The target, a Sel1 repeat family protein from Panagrolaimus sp. PS1159, poses a problem of mixed chemistry. Its helices display acidic, basic and aromatic side chains close together, and the loops between them expose backbone. A binder must cover the nonpolar surface while replacing the water it strips from polar groups.

Target sequence: MGGINEAQHALGLAYEYGIGINKDCQKAAKWYEKAVKKGFIASAYKLGELYSNGLGVEKSDIKAFYHFKFGADEGDTEAMINLANSYIIADGTEKL

Starting antibody Fv: VH: EVQLVESGGGLVQPKGSLKLSCAASGFTFSDFIMNWVRQAPGKGLEWVARIQTKSNSYATYYADSVKDRFTISRDDSQSMLYLQMNNLKTEDTAMYYCVRNRHYKYDSSSPVDPEYWGQGTLVTVSA VL: DIQMTQSTSSLSASLGDRVTISCRASQDIFNAVNWYQQKPDGTVKVLIYYSDVLQSGVPSRFSGSGSGTDYSLTISNLEQEDIATYFCQQRIDPPWTFGGGTKLEIK

Co-folded model of the target and the binder:
């Protein structure tokens, strides 16, 4: 319960990428939501990515948009910079 | 001890102007998204305007009811939030609250700073 | 704009009671709802973030719940200091609208 928003985000990452456990994007989404609730805004952007790509959740551009927007409108400036970098990397990977 | 102290309210005639101020202390003002929220007498709360931090280029948002008439601004060096209100209407009569956003953290090593509300300043627009 | 509806504008209850205040959004707001207490002197404090996260220092007798369009604030074991008006606010899309408020009185 305590000290837990970073740990919840890390569990989201572990389930998303299968780090030390079997990959399970549905569980990743649930852990990311818990982390956002505790103030770890990078998880809001990860949720948006899962919805944008339909990973562990039903694909929804509308839900993706609102999770991205919630993060941006409520988020720390530093988290916004890191999210933007994540988009640049993902977009560049698609072009390559 | 976080403090937000609003000032600049008063009685003004329709089509007049006022500038509200909010003096902030007890926290690093430049790190926080800031808002104005108002409450007309006997009515509920209405969000009015928001201003982002410097890292998001001080982007601003307005309720449709005040857009093009009100301007939110901030002076981070003086820890001041402002609301310039032009072309005032009787429906702008309200208590105006200065509101500090919850500070969401990218890294959990620091406590999340709570949303905080000032005590408000009264604006009365009356012929 | 997203409309937030608190269907009960005023509520009376006894000390020690459990009450539930409801808030309905005109569309899914993905748990992005806050709950506020406004005391009779006009002082406003946040109680709940993101549907169910209690603000530090708020008594545990306050709790939030809900999903989709339907959200609730529950106050258990009512105390005299809980006399206030309670507002929900959606945080998903500007304008970040509030519900109309529910005034709680204790008899």
């Amino acid at each position: 319960m305590g000290g837990i928003n970073e740990a919840q985000h890390a569990l989201g990452l572990a389930y998303e990428y299968g780090i030390g456990i079997n990959k399970d994007c549905q569980k990743a989404a649930k852990w990311y939501e818990k982390a956002v609730k505790k103030g770890f805004i990078a998880s809001a952007y990860k949720l948006g990515e899962l919805y944008s790509n339909g990973l562990g959740v039903e694909k929804s551009d509308i839900k993706a948009f609102y999770h991205f927007k919630f993060g941006a409108d409520e988020g720390d400036t530093e988290a916004m910079i890191n999210l933007a970098n994540s988009y640049i990397i993902a977009d560049g990977t698609e072009k390559l | 001890e976080v403090q937000l102290v609003e000032s600049g309210g008063g009685l003004v005639q329709p089509k007049g102007s006022l500038k509200l101020s909010c003096a902030a202390s007890g926290f690093t003002f430049s790190d926080f998204i800031m808002n104005w929220v108002r409450q007309a007498p006997g009515k509920g709360l209405e969000w009015v305007a928001r201003i982002q931090t410097k890292s998001n280029s001080y982007a601003t948002y307005y309720a449709d009811s005040v857009k093009d008439r009100f301007t939110i601004s901030r002076d981070d060096s003086q820890s001041m939030l402002y609301l310039q209100m032009n072309n005032l209407k009787t429906e702008d009569t309200a208590m105006y609250y200065c509101v500090r956003n919850r500070h969401y953290k990218y890294d959990s090593s620091s406590p999340v700073d709570p949303e905080y509300w000032g005590q408000g300043t009264l604006v009365t627009v009356s012929a | 704009d997203i409309q937030m509806t608190q269907s009960t504008s005023s509520l009376s209850a006894s000390l020690g009671d459990r009450v539930t205040i409801s808030c309905r959004a005109s569309q899914d707001i993905f748990n992005a709802v806050n709950w506020y207490q406004q005391k009779p002197d006009g002082t406003v404090k946040v109680l709940i973030y993101y549907s169910d996260v209690l603000q530090s220092g708020v008594p545990s007798r306050f709790s939030g719940s809900g999903s989709g369009t339907d959200y609730s604030l529950t106050i258990s074991n009512l105390e005299q200091e809980d006399i206030a008006t309670y507002f929900c606010q959606q945080r998903i899309d500007p304008p970040w609208t509030f519900g109309g408020g529910t005034k709680l009185e204790i008899k």

Residues are numbered sequentially along each chain, not by an antibody scheme. All structures and binding outcomes here are computational estimates, and none has been measured.

In the starting model, heavy-chain Arg50 and light-chain Arg91 form salt bridges with target Glu74. Other light-chain residues cover target Tyr66 and Phe70, while CDR-H3 pairs with the backbone of target Gly39 and Ile41. This is our first working design.

## Variant 1: heavy-chain Y106S

The Y106S form of the binder is predicted to grip the target about as tightly as the working design. In CDR-H3, Tyr106 rests against target Ala42, whereas the small serine hydrogen-bonds to target Glu78. One contact plausibly compensates for the other, and the substitution is not kept.

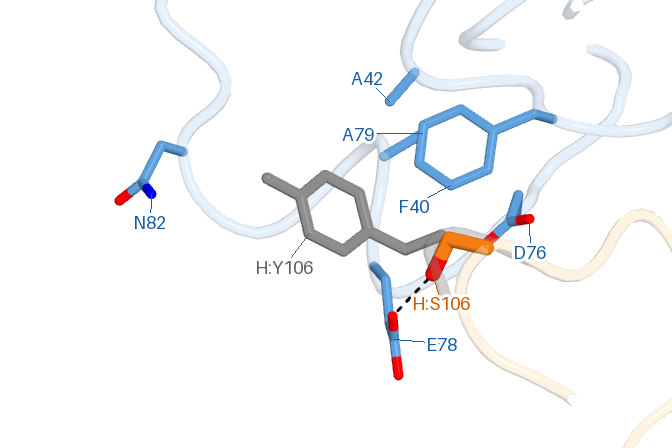
Heavy-chain Y106S near target Ala42 and Glu78, with the old side chain gray, the new one orange and target residues blue. Each close-up shows one of several predicted models, with close polar atoms joined by dashes; the text follows the consensus of the predictions, so the two can differ.

## Variant 2: heavy-chain D113Y

D113Y is likely to be highly beneficial for binding, and it enters the working design. Neither residue at this CDR-H3 position makes steady contact with the target. Elsewhere, heavy-chain Lys105 gains a salt bridge to target Glu6 and contact with target Phe40, while heavy-chain Ser108 loses its hydrogen bond to that glutamate. The benefit may be indirect, arising from a reshaped loop or the removal of negative charge.

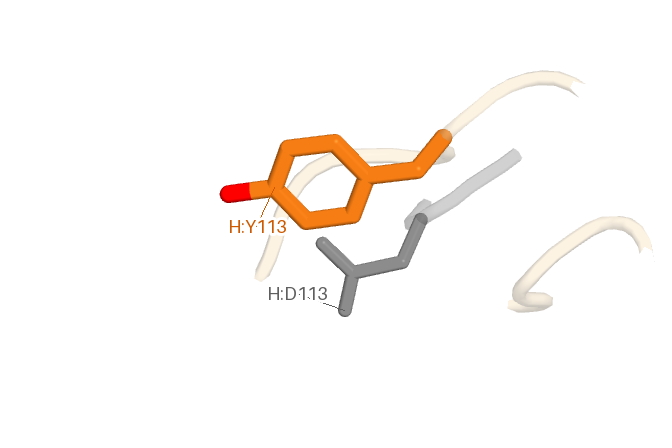
Heavy-chain D113Y, with no target residue near enough to draw.

## Variant 3: heavy-chain Y104N

With Y104N, the result is a far looser predicted binder than the working design. Tyr104 in CDR-H3 lies against target Gly39, Ile41, Phe70 and Glu74. The asparagine variant cannot be placed reliably, suggesting that in this background a small amide cannot replace the broad ring.

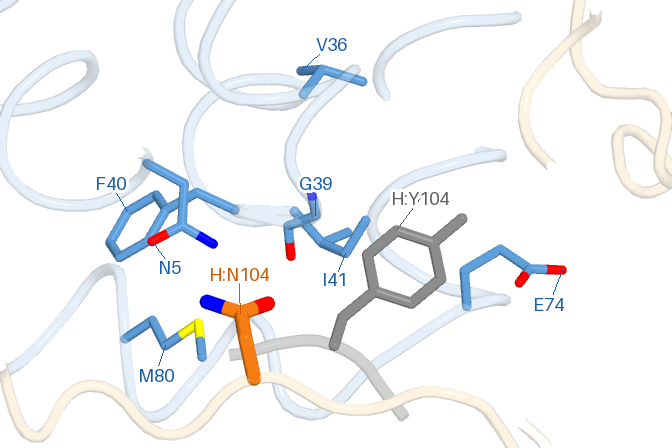
Heavy-chain Y104N beside target Gly39, Ile41 and Glu74.

## Variant 4: heavy-chain Q52S, Y104R and K105F

The takeaway for Q52S, Y104R and K105F is that modelled binding deteriorates sharply. In the working design, Gln52 of CDR-H2 hydrogen-bonds to the backbone of target Ala72 and Asp73, a reach that serine may lack. The CDR-H3 substitutions remove the tyrosine ring and the charge paired with target Glu6. No dependable structure emerges, and the blame cannot be divided.

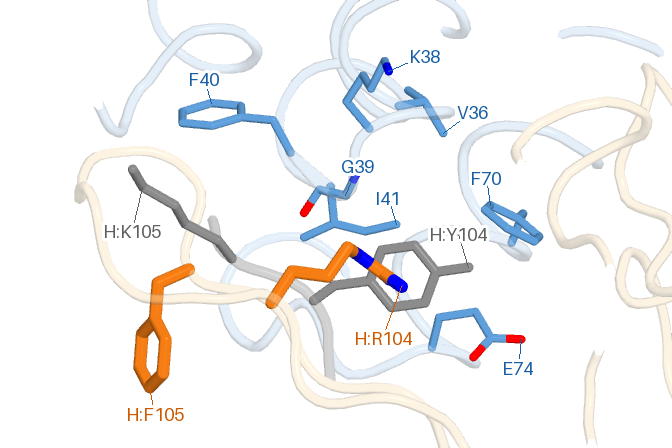
Heavy-chain Y104R and K105F laid onto the earlier pose, near target Gly39, Phe40 and Ile41.

## Variant 5: light-chain V53T

The calculation places V53T far below the working design. Val53 in CDR-L2 touches target Lys37; the similarly shaped threonine keeps that contact and adds a hydrogen bond to the lysine's backbone. However, heavy-chain Tyr61 loses its hydrogen bond and packing with target Asp73. That loss may contribute, since the local contacts do not explain the drop.

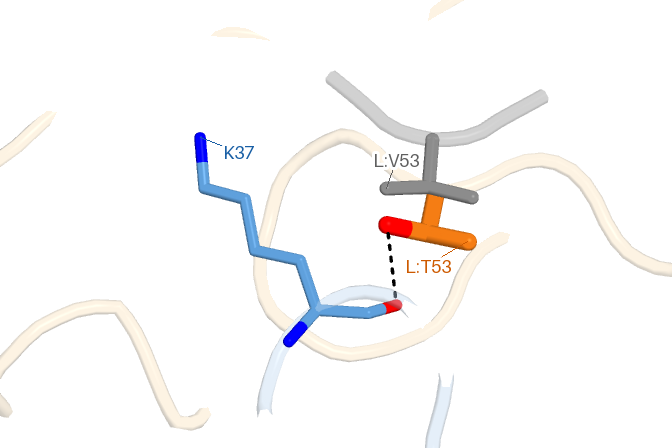
Light-chain V53T next to target Lys37.

## Variant 6: heavy-chain N101Q, R102G and K105P

Together, N101Q, R102G and K105P seem to hurt predicted binding badly. Beforehand, these CDR-H3 residues hydrogen-bond to target Glu74 and the backbone of target Lys37, Gly39 and Ile41; afterwards, the binding arrangement is uncertain. Glutamine lengthens a side chain, glycine removes one, and proline lacks a backbone NH, so any could be responsible.

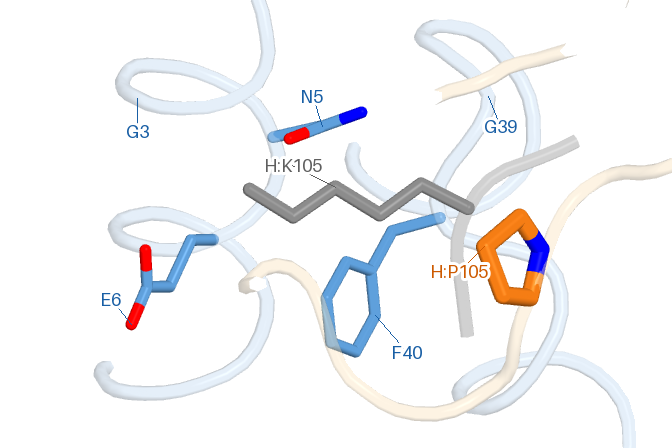
Heavy-chain K105P near target Glu6, Gly39 and Phe40.

## Variant 7: heavy-chain N101G

The N101G form is expected to hold the target far less tightly. Glycine removes the CDR-H3 amide that hydrogen-bonds to target Glu74, and no convincing complex results. The lost bond, added loop flexibility or both may account for this.

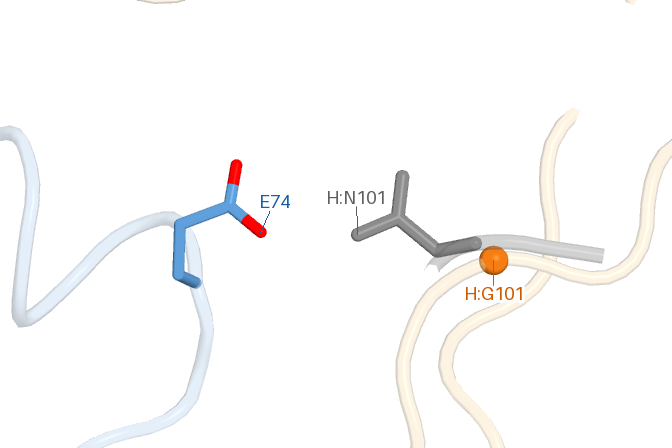
Heavy-chain N101G with target Glu74.

## Variant 8: light-chain V53H

V53H is computed to be strongly detrimental to binding. A larger, more polar ring replaces the valine against target Lys37, leaving no trustworthy pose. This CDR-L2 position may prefer a compact side chain, although variant 5 shows that size alone is insufficient.

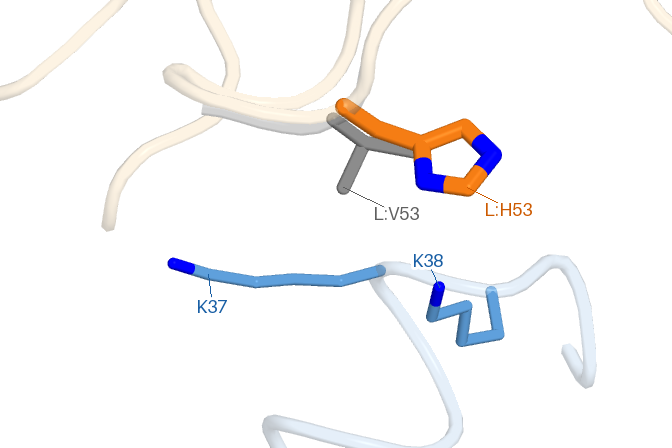
Light-chain V53H laid onto the earlier pose, beside target Lys37 and Lys38.

## Variant 9: light-chain R91H

Evaluating R91H gives a much looser predicted binder. Arg91 in CDR-L3 forms a salt bridge with target Glu74. Histidine is shorter and mostly uncharged at neutral pH, so it probably cannot maintain that pairing, though the variant's contacts are unresolved.

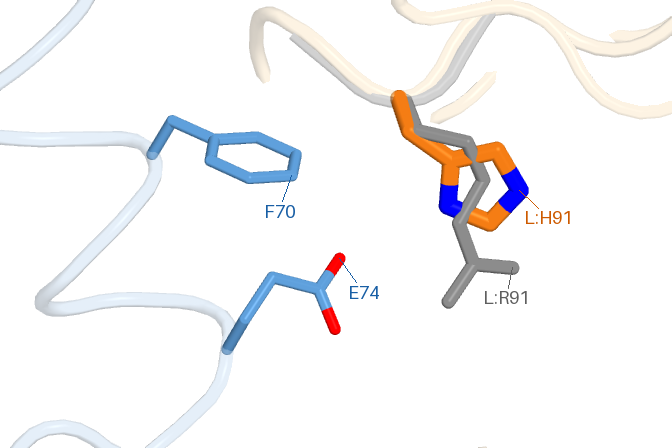
Light-chain R91H laid onto the earlier pose, near target Phe70 and Glu74.

## Variant 10: heavy-chain N56Q

For N56Q, predicted binding deteriorates greatly. Asn56 in CDR-H2 hydrogen-bonds to target Thr77 and the backbone of target Gly75, and it touches target Met80. Glutamine retains the amide, yet the variant finds no reliable placement. One extra methylene may push the amide past its partners.

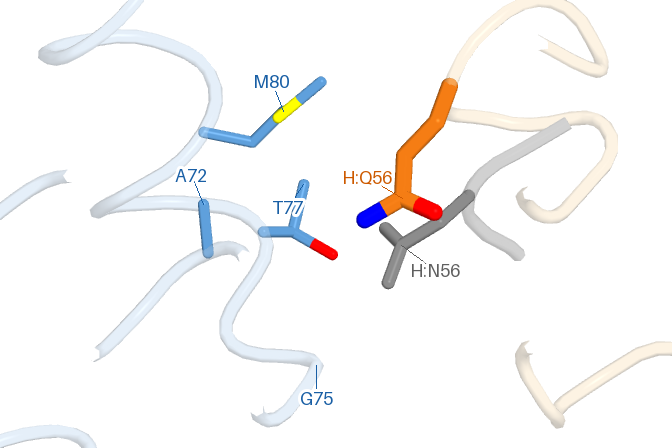
Heavy-chain N56Q among target Gly75, Thr77 and Met80.

## Variant 11: heavy-chain I33L and S55N, light-chain I92P

Modelling puts I33L, S55N and I92P together far below the working design. Heavy-chain Ile33 in CDR-H1 leans on target Glu74, heavy-chain Ser55 in CDR-H2 grazes target Thr77, and light-chain Ile92 in CDR-L3 covers target Tyr66 and Phe70. Proline could disturb this aromatic packing, but the new geometry is uncertain and no substitution is isolated.

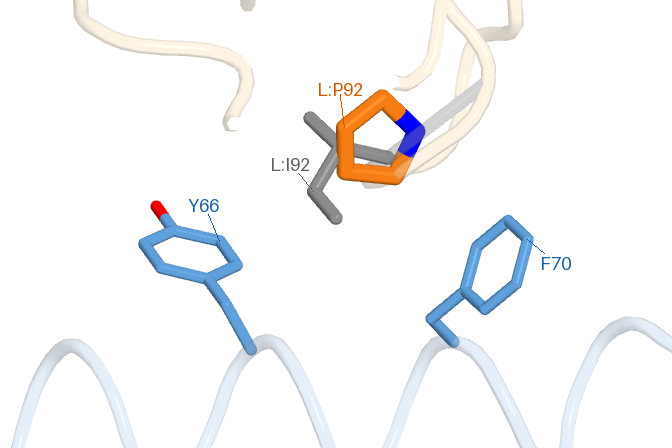
Light-chain I92P laid onto the earlier pose, against target Tyr66 and Phe70.

## Variant 12: light-chain D93V

D93V appears to help predicted binding and is carried forward. Asp93 in CDR-L3 forms a salt bridge with target Lys69 in the starting model, but in the working design it only touches target Tyr66. Valine contacts both. A nonpolar group plausibly suits the ring and the lysine's hydrocarbon stem better than an unpaired carboxylate does.

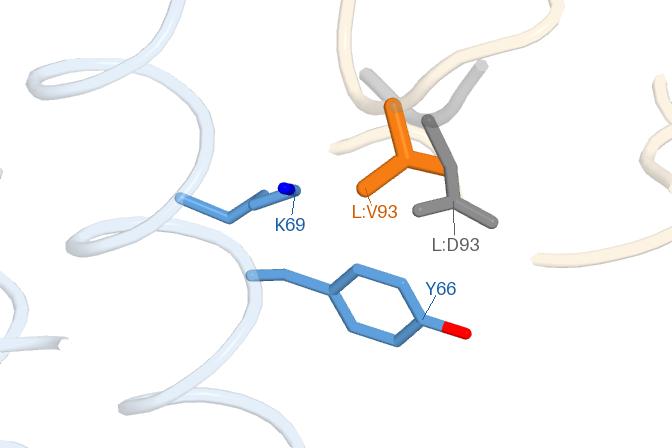
Light-chain D93V beside target Tyr66 and Lys69.

## Variant 13: light-chain P94H

The P94H form grips the target far less tightly in the prediction. Pro94 sits against target Lys69, while the histidine variant has no well-defined binding mode. Proline restricts the backbone, so it may also hold neighbouring CDR-L3 residues in position.

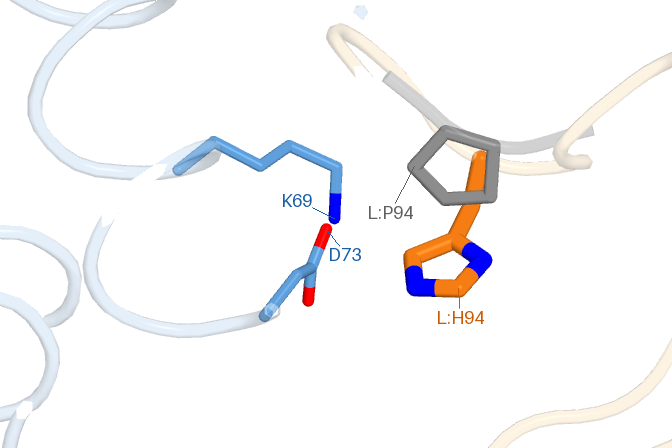
Light-chain P94H near target Lys69 and Asp73.

## Variant 14: heavy-chain Y104N and P114K, light-chain V53T

Combining Y104N, P114K and V53T is predicted to benefit binding, and all three join the working design. Heavy-chain Asn104 gives up the tyrosine's contacts with target Gly39, Phe70 and Glu74. It still touches target Ile41, now pairs with it backbone to backbone, and hydrogen-bonds to the backbone of target Gly75.

Heavy-chain Lys105 loses its bonds to target Glu6 and Ile41, but its backbone bonds to target Asn5. Heavy-chain Arg102 gains a hydrogen bond to the backbone of target Val36 and contact with target Gly39. Light-chain Thr53 stays against target Lys37, and neither residue at heavy-chain position 114 makes steady target contact.

Y104N and V53T each fare very poorly alone, so context matters. Replacing Pro114 may let CDR-H3 rearrange, but P114K is never tested alone, and the background now also includes light-chain D93V.

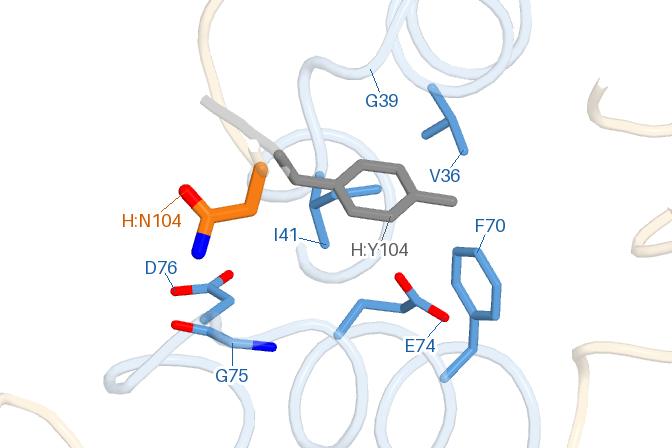
Heavy-chain Y104N with target Gly39, Ile41 and Gly75.

## Variant 15: heavy-chain N101R, N104R and K105R

With N101R, N104R and K105R, the modelled binder is far looser than the working design. Heavy-chain Arg101 and Arg102 gain salt bridges to target Glu74, but the pose shifts and heavy-chain positions 104 and 105 lose steady target contact. Hydrogen bonds to target Val36, Ala72 and Thr77 also disappear. Extra charge pairing apparently cannot repay the lost fit.

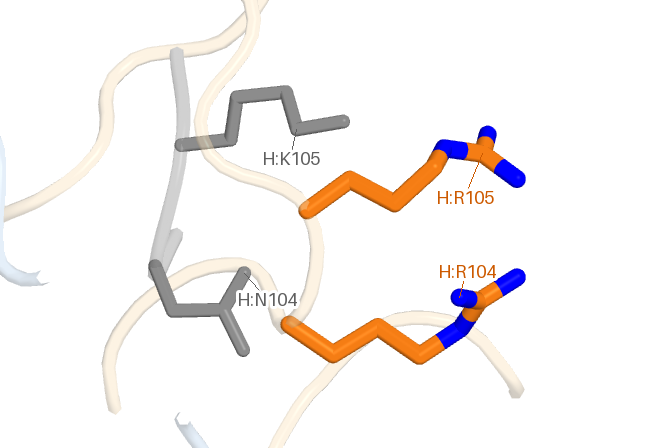
Heavy-chain N104R and K105R, with the old binder laid onto the new pose and no target residue close enough to draw.

## What the target wants

The best design is variant 14, predicted to bind far better than the start. It carries heavy-chain Y104N, D113Y and P114K with light-chain V53T and D93V.

Final sequence: VH: EVQLVESGGGLVQPKGSLKLSCAASGFTFSDFIMNWVRQAPGKGLEWVARIQTKSNSYATYYADSVKDRFTISRDDSQSMLYLQMNNLKTEDTAMYYCVRNRHNKYDSSSPVYKEYWGQGTLVTVSA VL: DIQMTQSTSSLSASLGDRVTISCRASQDIFNAVNWYQQKPDGTVKVLIYYSDTLQSGVPSRFSGSGSGTDYSLTISNLEQEDIATYFCQQRIVPPWTFGGGTKLEIK

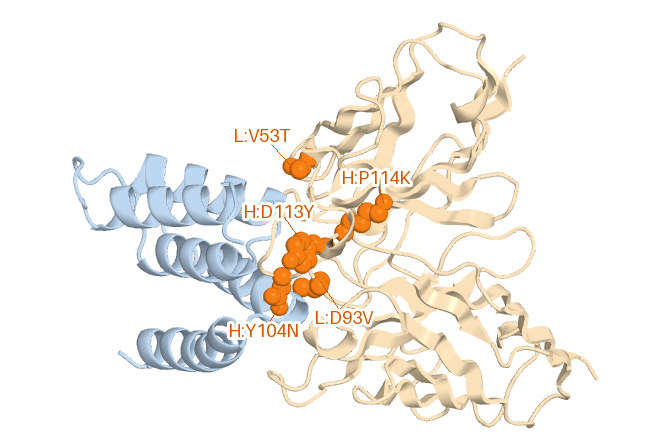
The final complex, with the target pale blue, the binder pale orange and side chains that differ from the start as orange spheres.

The predictions favor precisely placed polar groups around target Asp73 and Glu74: arginines at heavy-chain 50 and light-chain 91, supported by heavy-chain Gln52, Tyr61 and Asn101. They also favor a short amide at heavy-chain 56 and backbone pairing from heavy-chain 104 and 105 to target Ile41 and Gly39.

Around target Tyr66, Lys69 and Phe70, they favor aromatic or aliphatic cover from light-chain Phe30, Tyr50, Ile92, Val93 and Pro94. Outside the contact surface, tyrosine is preferred to aspartate at heavy-chain 113.

They argue against removing partners of target Glu74, crowding CDR-H3 with arginines, or placing histidine at light-chain 53, 91 or 94. Heavy-chain Asn104 and light-chain Thr53 are favored only in the combination that includes heavy-chain Lys114, so those substitutions are best treated as a set.